# Tuning a minibinder against a phage head-tail adapter protein

The target is a phage head-tail adapter protein from *Peptoniphilus*, or possibly one domain of it. The site combines β-strands, neighbouring loops and a helix, and the binder is a helical protein of 87 residues.

Target sequence: MRFETNVIFIKVEKTYNRITGDYSMEETDRTVRLADVTDTGMERQQLLYGTVGSQAITIRLKTPVQLDYDYLIVNGIKYTVRKLVTYRGRQTIEAVVLK

Starting binder: HNLERRFRRAARRAHRLLERIEARVRNPEARFLVRNAIRHAGHPEVLGALLGNSSVLAEAVREAGPRYRRLYRRLKRRIMRIIRAMQ

Folding the sequences together gives this model.
């Protein structure tokens, strides 16, 4: 287990621009942590869930991240959290690709 | 029949049910996962990945109570059937 990968946790909020009359999703917070990141085994997931599947990764953190973010980025790819376990001060996250 | 229209209808029902479940859940990790499912209810691939794992929302559904557990299981089966048919 090697904690060598940057994981970026992004919080966004919907912001109204009074000048343009439009809404935009604006980043309001960014937290970066070094983590152990492994591929969750796409073949196993597809076998368990038939044809429904997506790329997934397992993220292991030495200390928990607050649960107030909206998505995360690893190696330039956006993910959302599918599963989360905090145990003995450590946090494990299973995340699926948003793209 | 139109599978996309059927999916959108079922997804709206899922969204409303998940909102009711979220309101009854105080466990922060469980509530966070319900919020993610709500956010992605309109996306078949993502919703399928979130609902297809039987353990993802288990704590949230348990905390919400037996009534919501029955409703969730019924709706999940319907949605997963539609998603599989779309593929």

All structures and outcomes here are computed, and none has been confirmed by experiment. Each design makes one replacement in the best design so far and is compared with it.

## Design 1: F32Q

Is F32Q, in the binder's second helix, predicted to improve on the starting design?

Result: No, it is a large step backward. Phe32 rests against the target's Leu67, Tyr69, Val81 and Leu84, a hydrophobic patch that polar glutamine probably suits poorly. The variant cannot be placed reliably on the target.

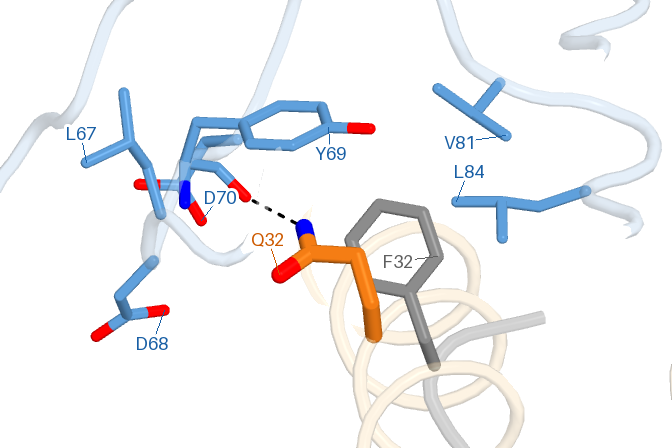
F32Q, with the old side chain gray, the new one orange and target residues blue, including Leu67, Tyr69, Val81 and Leu84. These views use one predicted model apiece and draw its polar contacts as dashes; the text counts only contacts that most of the models share.

## Design 2: L33E

Is the L33E variant, altered in the same helix, expected to be a stronger binder?

Result: No, it is predicted to be much weaker. Leu33 lies along the target's Val81, Arg82 and Lys83, whereas glutamate yields no dependable complex. Despite those basic neighbours, burying a charge here is probably costly.

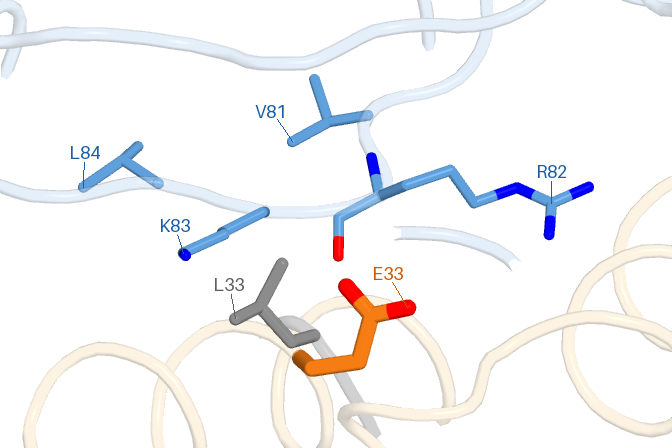
L33E beside target Val81, Arg82 and Lys83.

## Design 3: F32L

How does predicted binding shift, if at all, with F32L?

Result: It shifts sharply downward. The binder's placement becomes uncertain even though leucine is hydrophobic, suggesting that the patch around target Tyr69 needs the size or flatness of a ring.

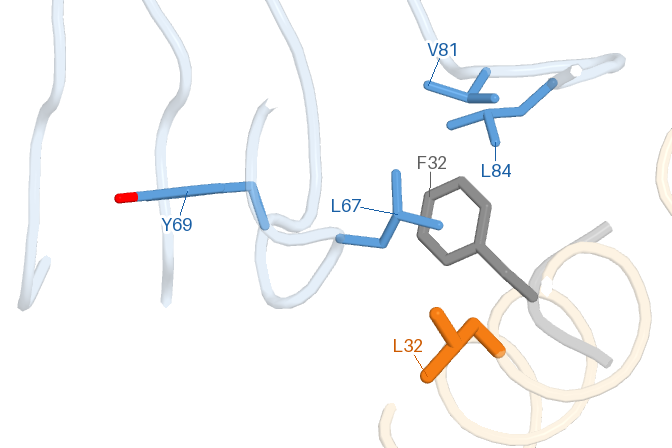
F32L among target Leu67, Tyr69, Val81 and Leu84.

## Design 4: E29Y

Does E29Y, in the second helix, improve modelled binding?

Result: No, it makes it far worse. Glu29 touches target Leu67 and Leu84 and hydrogen-bonds to Thr86. Tyrosine gives no convincing bound arrangement, perhaps because its bulky ring cannot reproduce that bond.

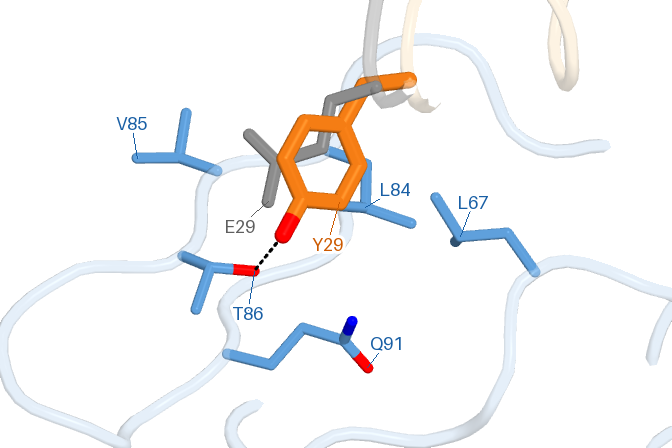
E29Y near target Leu67, Leu84 and Thr86.

## Design 5: V46A

Can you determine whether predicted binding rises after V46A, in the third helix?

Result: No, it falls steeply. Val46 contacts target Leu98, and with alanine no trustworthy complex emerges. The smaller side chain may leave a gap at the interface or within the binder.

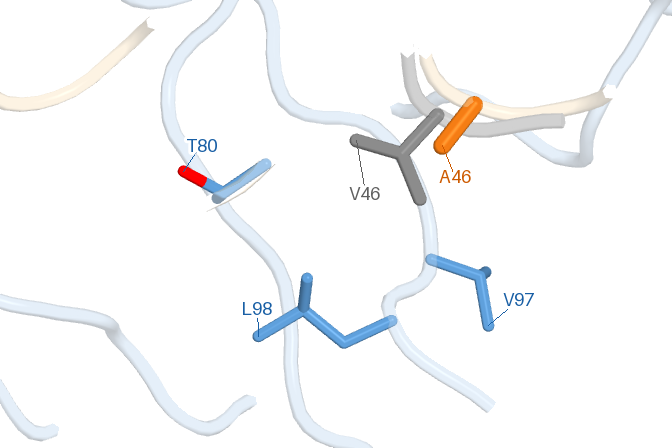
V46A laid onto the earlier design's pose, near target Thr80, Val97 and Leu98.

## Design 6: V56N

Is V56N, in the fourth helix, predicted to improve on the best design so far, still the starting binder?

Result: Yes, it is a large improvement. Val56 leans on target Arg82, while Asn56 hydrogen-bonds to the backbone of target Leu84. Binder Ser54 also gains a bond to the Arg82 backbone, although Leu33 loses contact with target Lys83. Satisfying the strand's backbone groups plausibly outweighs the lost packing. V56N is carried forward.

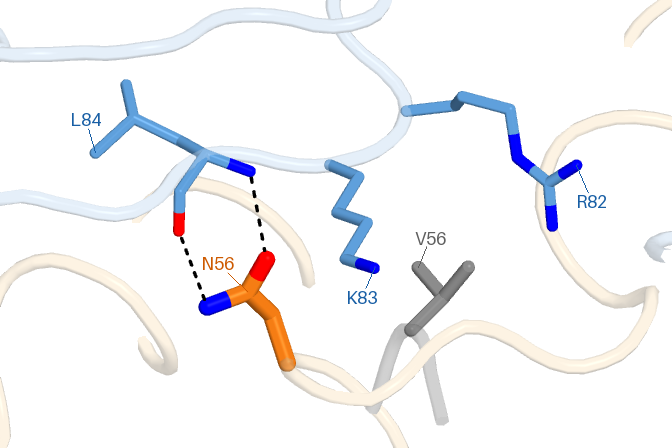
V56N alongside target Arg82, Lys83 and Leu84.

## Design 7: G52I

Does adding G52I, in the third helix, give a stronger predicted binder?

Result: Yes, a stronger one. Gly52 only grazes target Tyr49, whereas isoleucine offers it a hydrophobic surface to pack against. Binder Arg35 also gains a hydrogen bond to the target's Leu67 backbone, and Asn36 one to target Thr80, so the benefit may be partly indirect. G52I is kept.

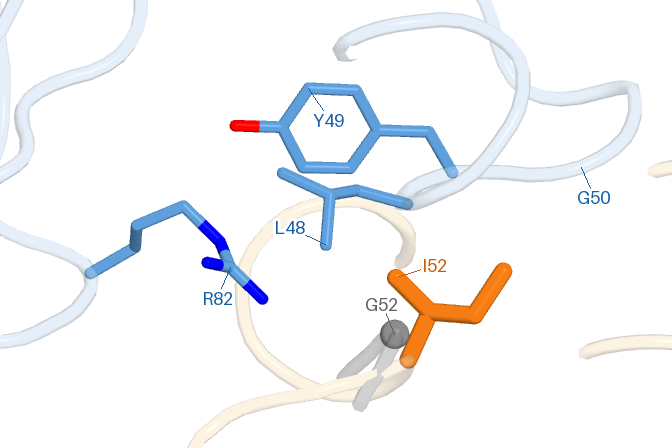
G52I near target Leu48, Tyr49 and Arg82.

## Design 8: S54D

Which way, if either, does computed binding shift with S54D, in a binder loop?

Result: It shifts downward. Ser54 hydrogen-bonds to the backbone of target Arg82, but aspartate makes no lasting contact, possibly because it lacks serine's hydroxyl donor. Binder Asn36 also loses its bond to target Thr80, though Leu33 regains target Lys83.

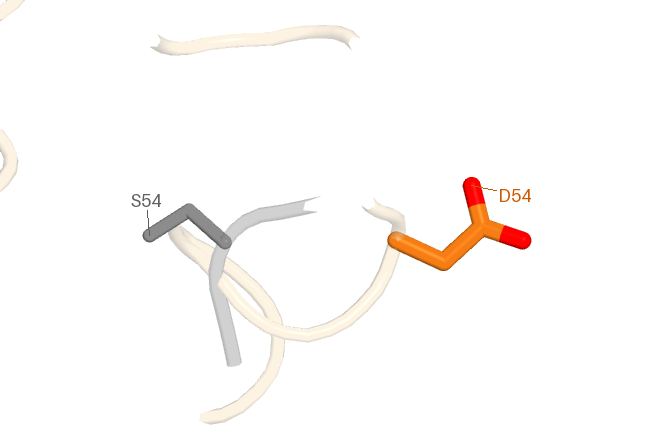
S54D, with the old binder laid onto the new pose and no target residue close enough to draw.

## Design 9: E29R

Does E29R improve predicted binding?

Result: No, it makes it much worse. Glu29 now lies against target Leu84, Val85 and Thr86, bonding to both the backbone and side chain of Thr86. Arginine keeps only the Leu84 contact, and the binder's hydrogen bonds from Arg35 to Leu67 and Asn36 to Thr80 vanish. As with tyrosine, losing the carboxylate is a likely cause.

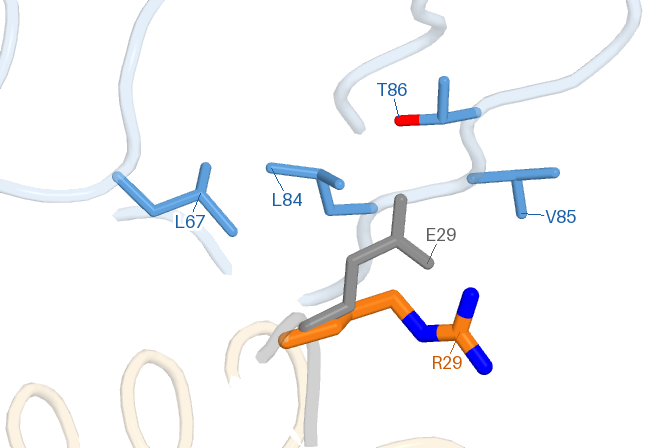
E29R beside target Leu84, Val85 and Thr86.

## Design 10: F32R

Does modelled binding rise after F32R?

Result: No, it falls a long way. The binder finds no reliable position. Arginine is large, but it presumably brings an unwelcome charge to the hydrophobic patch that Phe32 covers.

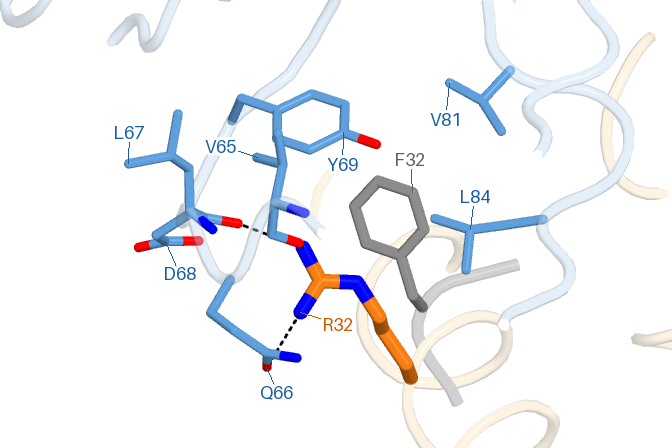
F32R among target Leu67, Tyr69, Val81 and Leu84.

## Design 11: N53Q

Is N53Q, in the third helix, predicted to improve on the best design so far?

Result: No, the two are roughly equal. Asn53 bonds to target Arg82 through its own backbone, while Gln53 uses its side chain and also packs there. This looks like an even trade, and Asn53 stays.

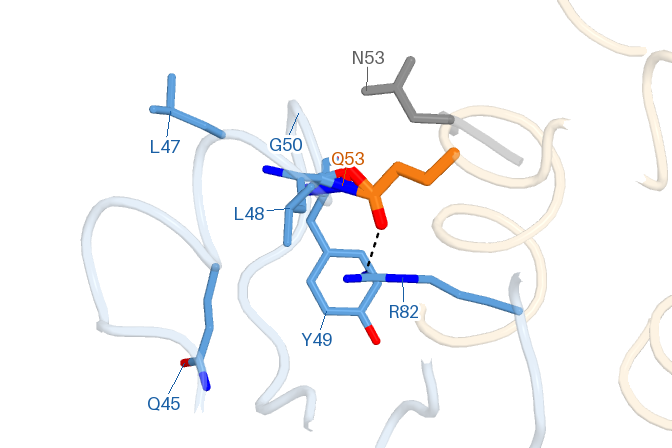
N53Q near target Gln45, Tyr49 and Arg82.

## Design 12: A49D

Is the A49D variant, also altered in the third helix, a stronger predicted binder?

Result: Yes, it is stronger. Ala49 touches target Val96, and its backbone bonds to target Arg82. Aspartate exchanges these contacts for a salt bridge with Arg82, and binder Asn56 gains packing against target Lys83. The charge pairing probably drives the gain. A49D joins V56N+G52I.

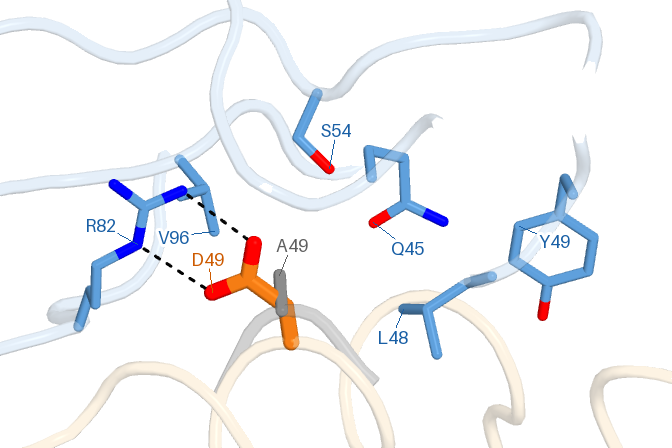
A49D with target Tyr49, Arg82 and Val96.

## Design 13: Q87L

How, if at all, does predicted binding shift with Q87L, at the binder's C-terminus?

Result: It doesn't shift appreciably. Gln87 bonds to the backbone of target Leu48 and touches Tyr49, whereas leucine holds no stable contact. Binder Glu29 also slips off target Leu67. Contacts at a mobile chain end may be worth little. Gln87 remains.

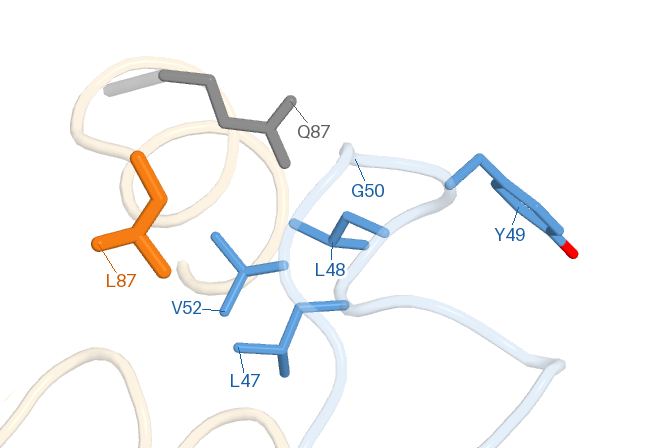
Q87L near target Leu48 and Tyr49.

## Design 14: F32Y

Does F32Y improve computed binding?

Result: No, it is roughly neutral. Tyrosine keeps the ring's contacts with target Leu67, Tyr69 and Val81, adds Leu84, and hydrogen-bonds to the Tyr69 backbone. That bond may only repay the cost of stripping water from the hydroxyl. Phe32 is retained.

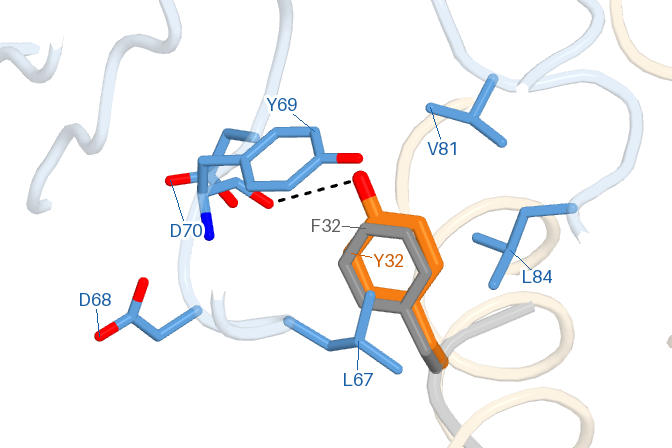
F32Y among target Leu67, Tyr69, Val81 and Leu84.

## Design 15: L33K

Can you tell whether predicted binding rises after L33K?

Result: No, it falls sharply. Leu33 sits against target Val81 and Arg82, and lysine leaves the complex poorly defined. With both charges faring badly, this position appears to need a nonpolar side chain.

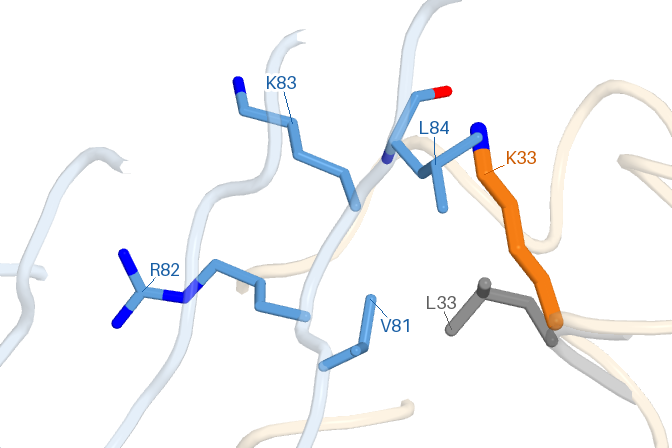
L33K laid onto the earlier design's pose, beside target Val81, Arg82 and Lys83.

## Design 16: R84L

Is R84L, in the fifth helix, predicted to be an improvement?

Result: No, it is about equal. Binder Arg84 has no persistent target contact, while leucine reaches target Tyr49. The contacts do not explain why this brings no gain. The replacement is dropped.

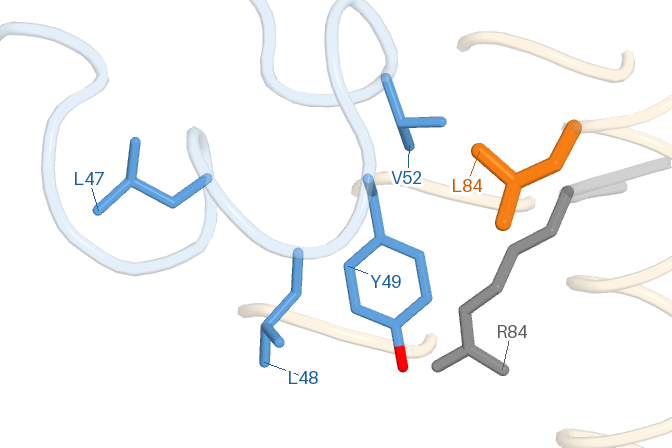
R84L near target Leu48, Tyr49 and Val52.

## The resulting binder

The best design overall is V56N+G52I+A49D. Its interface is confidently modelled, and it is predicted to bind far better than the start.

Its sequence: HNLERRFRRAARRAHRLLERIEARVRNPEARFLVRNAIRHAGHPEVLGDLLINSSNLAEAVREAGPRYRRLYRRLKRRIMRIIRAMQ

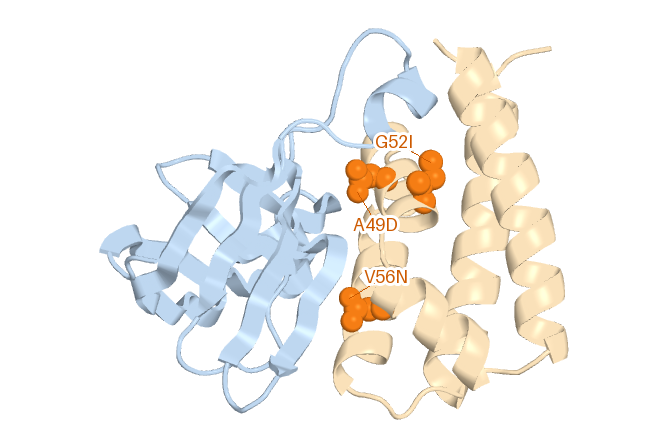
The whole final complex, with the target pale blue, the binder pale orange and the replaced side chains as orange spheres.

## What this target wants

In the binder's second helix, the predictions favor an aromatic ring at 32 for the patch around target Tyr69, leucine at 33 against Val81 and Arg82, and glutamate at 29 to bond with Thr86. Binder Arg35, Asn36, Arg39 and His40 add polar contacts, though no replacement tests them.

Around target Arg82 and Leu84, they favor polar partners: aspartate at 49 for the charge, and serine at 54 and asparagine at 56 for the backbone. Valine at 46 and isoleucine at 52 beat the smaller alternatives tried, although neither is a clear contact in the final model.

The predictions argue against removing the ring at 32, placing a charge at 33, putting tyrosine or arginine at 29, or using aspartate at 54. The replacements tried at binder positions 53, 84 and 87 matter little, so an extra contact alone does not promise a better design.